Biochemist: The starting design is a 65-residue minibinder against a bacterial nucleotidyl transferase of the AbiEii/AbiGii toxin family.

Target: MKKTIEVINELQKEGIIRKYAVGGGIAAIIYIEPVLTYDLDILYIPEKEEKGLIDISPIYKFCEEKGYKFEREHIIINEIPVQFIPVYNKLVQEAVEQSVEVEYQNISINALKPEYSIAIMIQTFRQKDKERIIKFLEQTKTDQNLLQNILKKYDLEEKYNRFIDSSNE

Starting binder: NEIYEIVKRYLKRFRRAKSIDEFMKINKEAYNDVKKYLKENDDDDDDDDVQLYVVRLVIRLLRRQ

In silico complex, binder last:
Amino acid sequence: MKKTIEVINELQKEGIIRKYAVGGGIAAIIYIEPVLTYDLDILYIPEKEEKGLIDISPIYKFCEEKGYKFEREHIIINEIPVQFIPVYNKLVQEAVEQSVEVEYQNISINALKPEYSIAIMIQTFRQKDKERIIKFLEQTKTDQNLLQNILKKYDLEEKYNRFIDSSNE
Amino acid sequence: NEIYEIVKRYLKRFRRAKSIDEFMKINKEAYNDVKKYLKENDDDDDDDDVQLYVVRLVIRLLRRQ
């Protein structure tokens, strides 16, 4: 994990990606529980290329020059399958913009704030997302004002309240 | 398969996107078409992981094979 994150941090430092955050189930690893090895999802904001177009190829060119293997949408970086996912809606863009640098096992990692992770999981609402929302609420110090503001802004407040109400039963 | 063909219709627009806002707008349009297709064939109105699935298809299509 550490060596793989070092490569991701290098991509950001080199300006190939403007900003990233570790997302999906991997954000849970940082905040709430010990991990087994996972695929690493990197949410990112792309840079423009010479023609002013959005282009994802600079990431893959960098990785190709390093000799990493490619498997469909994954790149194997130091034995970890990594997927680079450009921000695909306004909630995710804001989540990455507001991401924070945290220290994990002596390396700096950009990670989603717990409140944004919860909001995204309410939006995706898969069974594993539902389980993780509860763990985040139980095991992290969630800023309730921030969470409620995000949920209201992105029209997730009713879905969140229904979920919380059903989970307390 | 049908979802792949729906998303593929947007490929030229994705390749011409000049900003992340434009990219996300195109993705939302593709997502809405995929959602409509799914609703007509298997109604699941609380599931939004389709957006992530759509963006993964976009990445696959944008990478030259």

How does it sit?

Structural biologist: Its second and third helices cover the target's stretch from Ile85 to Lys90. The loop before helix 2 lies along target Leu53 and Ile54, and an aspartate-rich loop reaches toward target Arg126, Lys159 and Arg162. All structures and outcomes here are computed predictions, not experimental measurements.

Biochemist: With that as our baseline, what does the binder mutation I59V do?

Structural biologist: Ile59, in helix 3, rests against target Pro86. With valine, the modelled interface improves. Val59 keeps that contact and also meets target Ile56, so the smaller side chain may settle better between them. I59V joins the baseline.

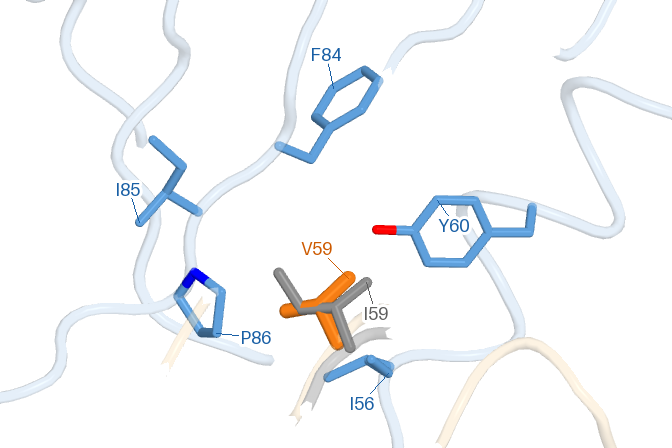
I59V near target Ile56 and Pro86, with the old side chain gray, the new one orange and target residues blue. Here and below, any dashes link polar atoms that lie close in one sampled model; a bond that most other predictions lack is treated as absent in the text.

Biochemist: And D48I, in the acidic loop?

Structural biologist: Asp48 only grazes target Thr124 in the baseline. The mutation is predicted to stabilize the complex, and it is kept. Ile48 brushes target Thr124 and Phe125, while binder Asp47 gains contact with target Lys159. The benefit may come from how the loop sits, since the isoleucine itself touches so little.

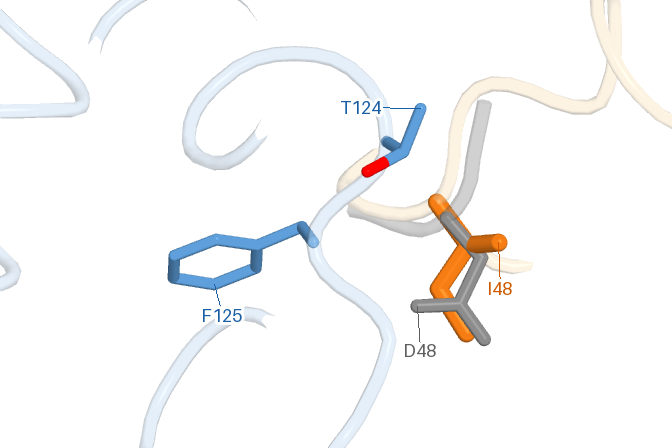
D48I beside target Thr124 and Phe125.

Biochemist: What about L52K, in helix 3?

Structural biologist: Leu52 lies against target Ile85 and Tyr88. This mutant is predicted to bind much more weakly. Lys52 forms a salt bridge with target Asp41 but gives up both nonpolar contacts, and the charge pair probably cannot repay that loss. Leucine stays.

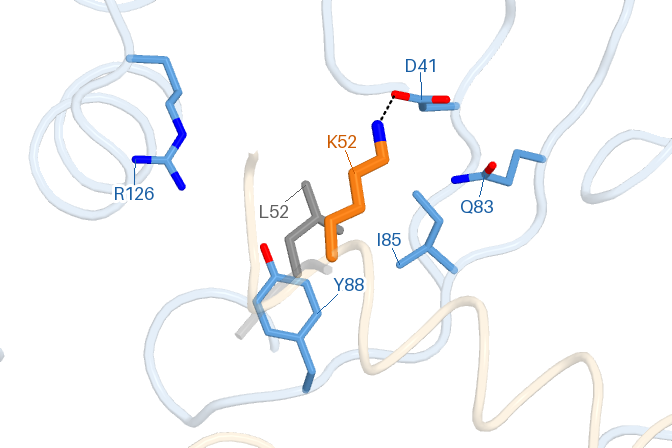
L52K with target Asp41, Ile85 and Tyr88.

Biochemist: How does M24Q fare in helix 2?

Structural biologist: Met24 stretches across target Val87, Tyr88, Asn89, Lys90 and Gln93. The modelled interface deteriorates sharply. Gln24 hydrogen-bonds to target Gln93 and to the backbone of Val87 and Asn89, but packs less widely. A polar group must shed water to make such bonds, so they may be worth less than methionine's nonpolar fit.

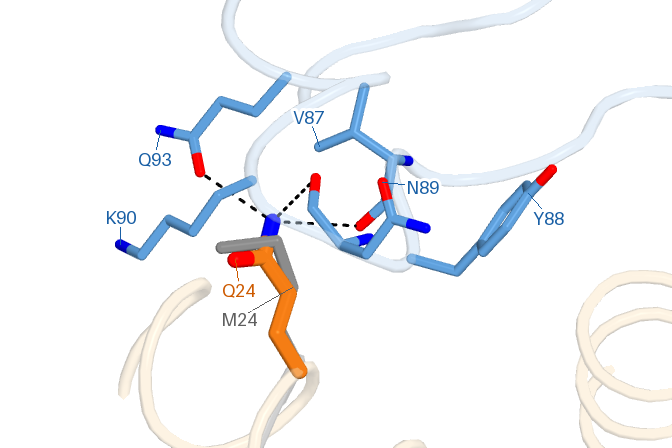
M24Q against target Val87 through Lys90 and Gln93.

Biochemist: I20V removes a single carbon on the same helix. Does that register?

Structural biologist: Ile20 sits on target Pro46 and Val87. The mutant is less likely to bind, by the model. Val20 only skims those residues and their neighbours, which suggests that it is too short to fill the space.

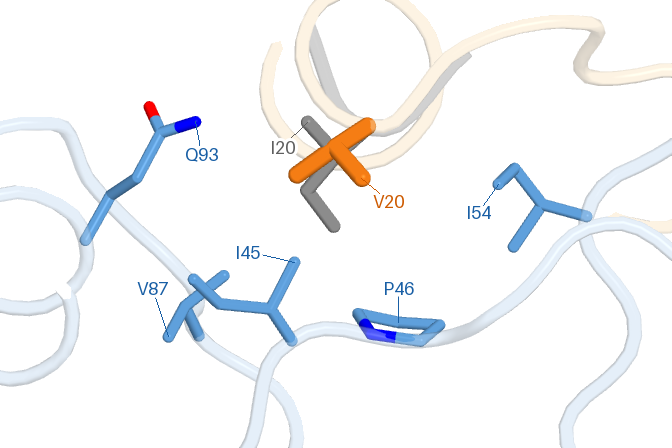
I20V among target Ile45, Pro46, Ile54, Val87 and Gln93.

Biochemist: What happens with A17V, in the loop before helix 2?

Structural biologist: Ala17 shares a backbone hydrogen bond with target Ile54. Valine is predicted to be severely damaging. It finds no lasting contact, and the binder shifts: its Arg13 now pairs with target Ile54, its Ile20 loses its packing, and its Asp21 loses a salt bridge to target Lys90. A branched side chain may not fit the original loop shape.

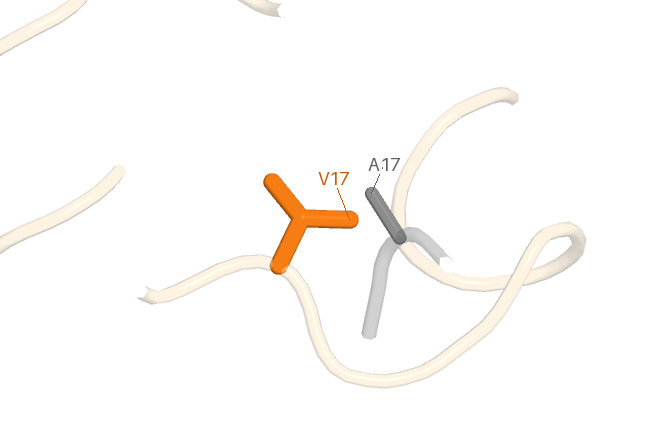
A17V, with the old binder laid onto the new pose and no target residue near enough to draw.

Biochemist: Back at position 20, what does I20P give?

Structural biologist: The baseline still has isoleucine against target Pro46 and Val87. Proline is predicted to destabilize the complex greatly. It contacts target Ile45 and Ile54 instead. Its compact ring probably cannot cover the same surface, and it may also constrain the start of helix 2.

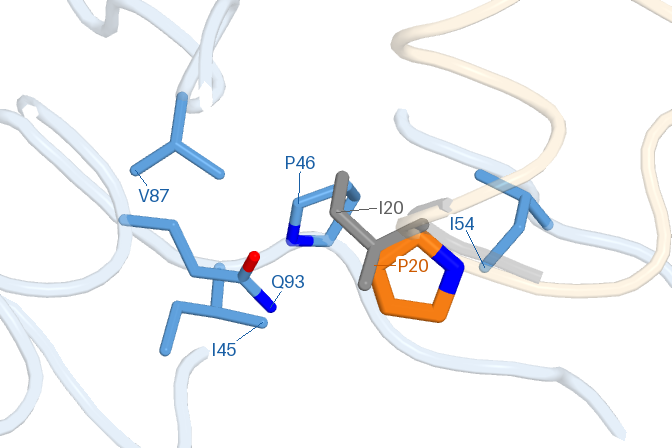
I20P with target Ile45, Pro46, Ile54 and Val87.

Biochemist: And D47E, which lengthens an acidic loop residue?

Structural biologist: Asp47 touches target Phe125 and Lys159, hydrogen-bonds through its backbone to that lysine, and forms a salt bridge with target Arg162. Glutamate is predicted to be tolerated, with no clear change. It preserves the Phe125 contact, the hydrogen bond and the salt bridge, so either length seems to serve. The baseline keeps aspartate.

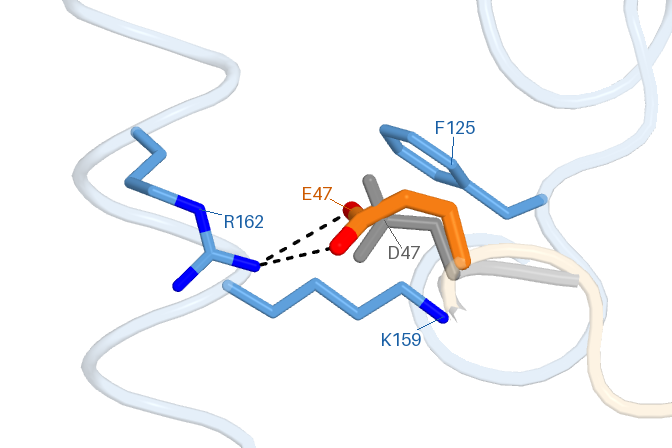
D47E near target Phe125, Lys159 and Arg162.

Biochemist: What about D49P in that loop?

Structural biologist: Asp49 leans on target Gln123. By the model, the mutant is far less likely to bind. It cannot be placed reliably on the target, so there are no new contacts to interpret. Proline restricts the backbone and removes its amide hydrogen, which might rule out the shape this loop needs.

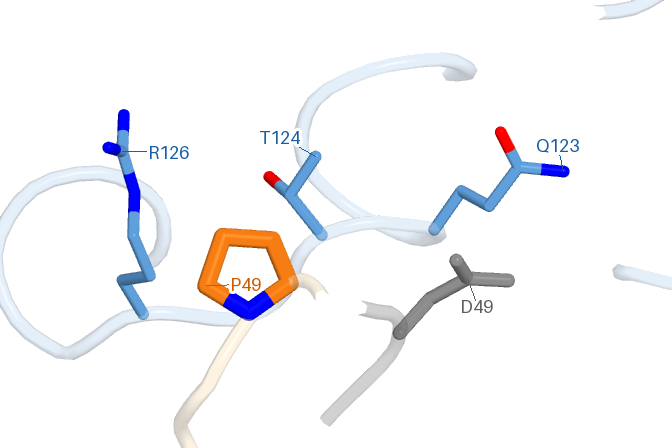
D49P laid onto the earlier design's pose, beside target Gln123, Thr124 and Arg126.

Biochemist: Y53D swaps an aromatic ring for an acid in helix 3. What follows?

Structural biologist: Tyr53 has no consistent partner on the target. The mutant is predicted to bind more tightly. Asp53 forms a salt bridge with target Arg126, and binder Arg63 gains contact with target Phe70. The likely benefit is a complementary charge added without sacrificing any interface packing. Y53D enters the baseline alongside I59V and D48I.

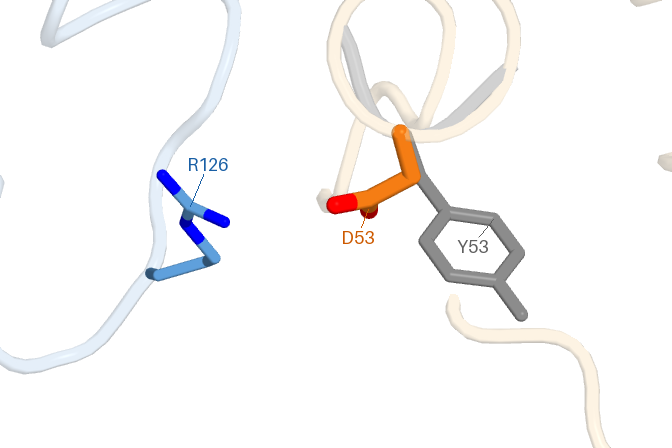
Y53D with target Arg126.

Biochemist: How about the charge reversal K18E?

Structural biologist: Lys18, in the loop before helix 2, lies against target Leu53, and its backbone hydrogen-bonds to target Lys48. The modelled interface deteriorates. Glu18 retains both interactions, so the contacts do not explain the result. Lysine stays.

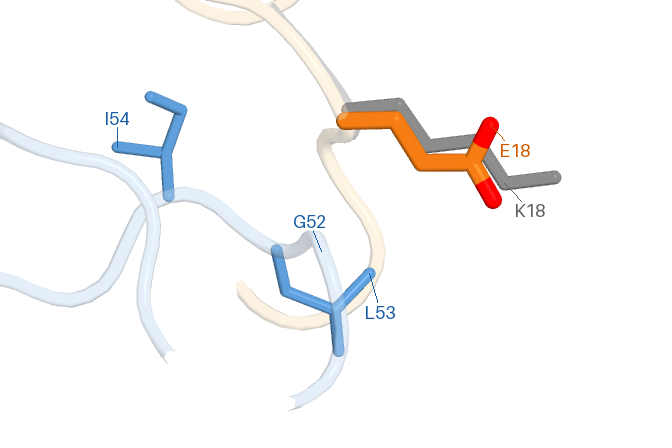
K18E alongside target Gly52, Leu53 and Ile54.

Biochemist: And a larger residue at position 20, with I20F?

Structural biologist: Ile20 again starts on target Pro46 and Val87. Phenylalanine is predicted to be very damaging. It keeps both and adds target Ile54 and Gln93, but binder Met24 loses its hold on target Val87 and Gln93. The ring may crowd its neighbour. Together with valine and proline, this suggests a space closely matched to isoleucine.

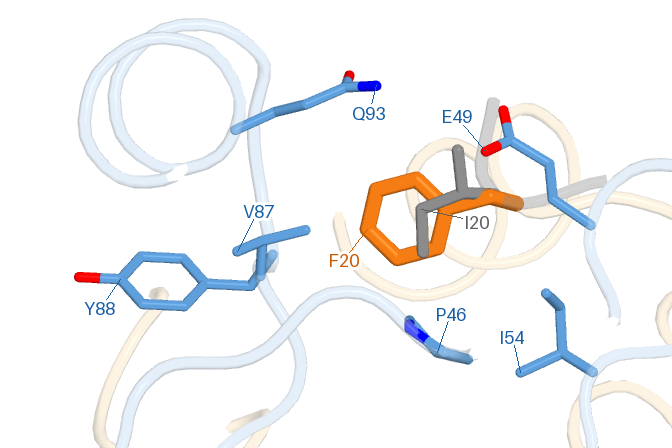
I20F among target Pro46, Ile54, Val87 and Gln93.

Biochemist: What does S19R do next door?

Structural biologist: Ser19, just before helix 2, makes only glancing contact with target Lys48 and Ile54. Arginine is predicted to destabilize the complex strongly. It has no steady target partner, and binder Lys18 loses its hydrogen bond to target Lys48. Serine often caps the start of a helix, so its role could be structural, though the contacts cannot establish that.

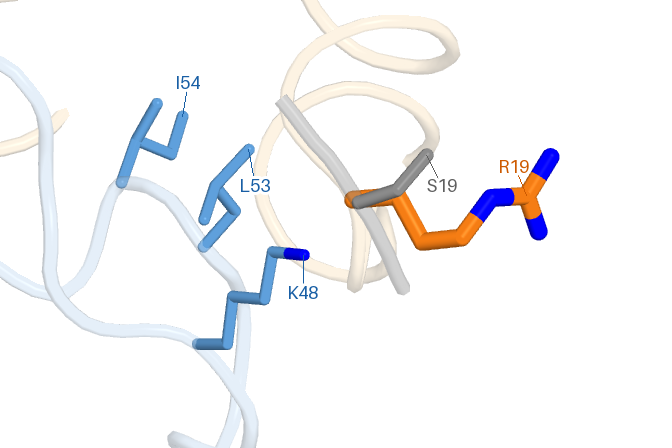
S19R near target Lys48, Leu53 and Ile54.

Biochemist: And R60L, on helix 3?

Structural biologist: Arg60 forms a salt bridge with target Glu73. The modelled interface is about as good with leucine. Leu60 just brushes target Arg72 and Glu73, so the lost bridge apparently contributes little, perhaps because the positive Arg72 nearby offsets it. The mutation is not carried forward.

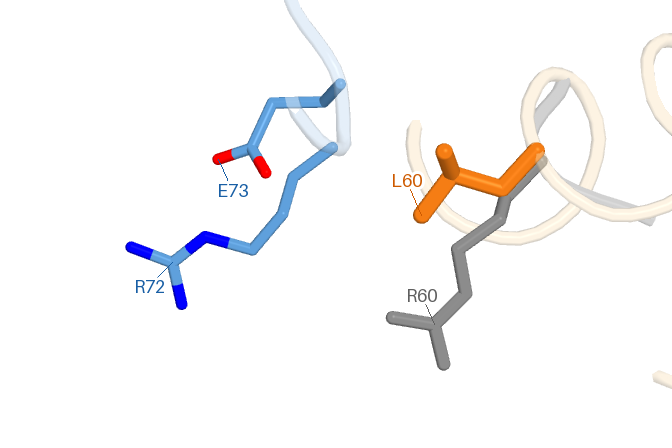
R60L beside target Arg72 and Glu73.

Biochemist: Further along that helix, what about L62H?

Structural biologist: Leu62 contacts target Ile56. Much weaker binding is predicted for this mutant. His62 still touches that isoleucine and hydrogen-bonds to target Ser57, but other contacts disappear, including that of binder Val59 with target Ile56. A polar ring probably disturbs this nonpolar cluster more than the hydrogen bond helps.

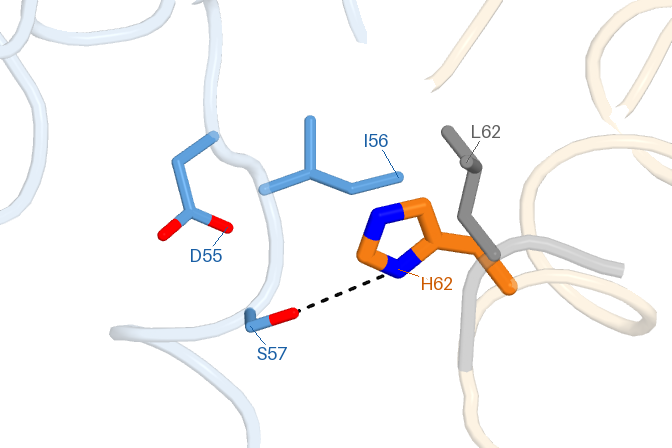
L62H with target Asp55, Ile56 and Ser57.

Biochemist: Returning to the acidic loop, how does D47S compare?

Structural biologist: Asp47 still engages target Phe125, Lys159 and Arg162. With serine, the design is less likely to bind, by the model. Ser47 keeps the Phe125 contact and the backbone hydrogen bond but has no salt bridge to Arg162. Since glutamate is tolerated, the negative charge seems to be what matters.

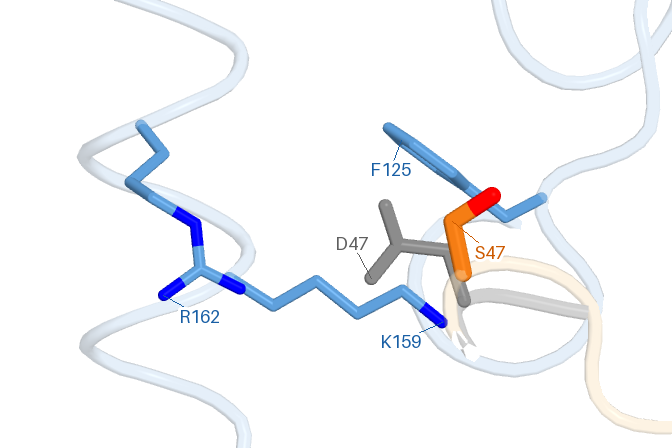
D47S near target Phe125, Lys159 and Arg162.

Biochemist: What happens with F23K, in helix 2?

Structural biologist: Phe23 rests on target Pro86. Lysine is predicted to be highly damaging, and no trustworthy arrangement of the complex emerges. Aromatic rings pack well against proline, whereas a flexible, charged side chain is probably a poor substitute in this nonpolar patch.

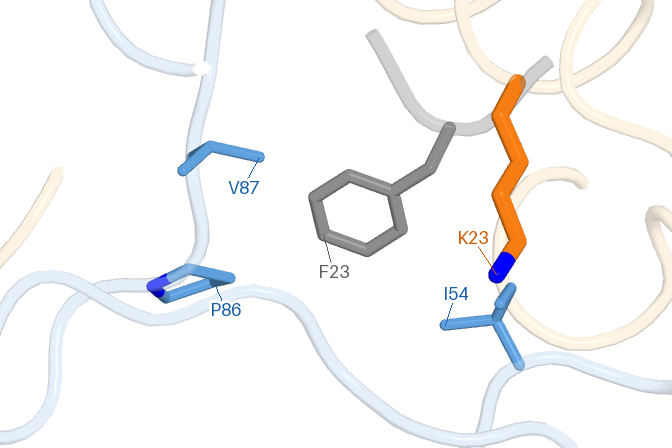
F23K laid onto the earlier design's pose, with target Ile54, Pro86 and Val87.

Biochemist: And M24E?

Structural biologist: Met24 spans target Val87 through Lys90, plus Gln93. Glutamate is predicted to destabilize the complex severely. It retains only the contact with target Asn89, and binder Ala17 and Ile20 lose their respective links to target Ile54 and Pro46. As with glutamine, the likely problem is a polar group where nonpolar packing is needed, even with target Lys90 close by.

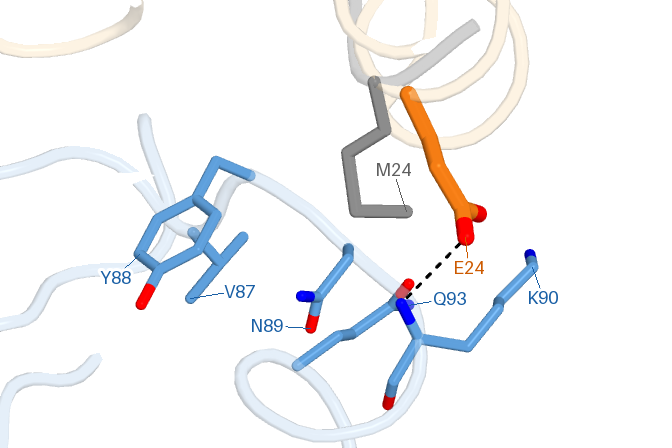
M24E against target Val87 through Lys90 and Gln93.

Biochemist: Which design comes out best overall?

Structural biologist: The one carrying I59V, D48I and Y53D. It is predicted to bind much more tightly than the starting design, and its interface is modelled with confidence.

Final binder: NEIYEIVKRYLKRFRRAKSIDEFMKINKEAYNDVKKYLKENDDDDDDIDVQLDVVRLVVRLLRRQ

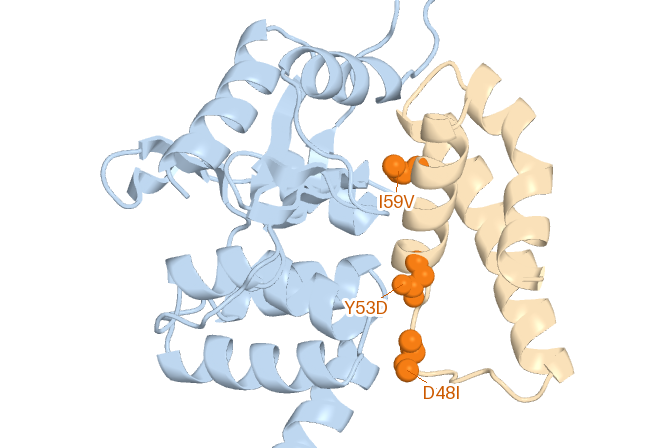
The final complex, with the target pale blue, the binder pale orange and the side chains from I59V, D48I and Y53D as orange spheres.

Biochemist: So what does this target want from a binder?

Structural biologist: The predictions favor closely fitted nonpolar side chains over target Ile85 to Tyr88 and the nearby Pro46 and Ile56. On the binder, that means isoleucine at 20, phenylalanine at 23, methionine at 24, leucine at 52 and 62, and valine at 59. Size matters as well as greasiness, especially at 20.

They also favor acids at binder positions 47 and 53, facing target Arg162 and Arg126, and isoleucine over aspartate at 48. The salt bridge from binder Arg60 appears dispensable. The binder loop running along target Leu53 and Ile54 does best with its original Ala17, Lys18 and Ser19.

The predictions argue against bulkier residues at binder positions 17 and 19, proline at 20 or 49, and polar or charged replacements in the nonpolar patch, even when those make a new hydrogen bond or salt bridge.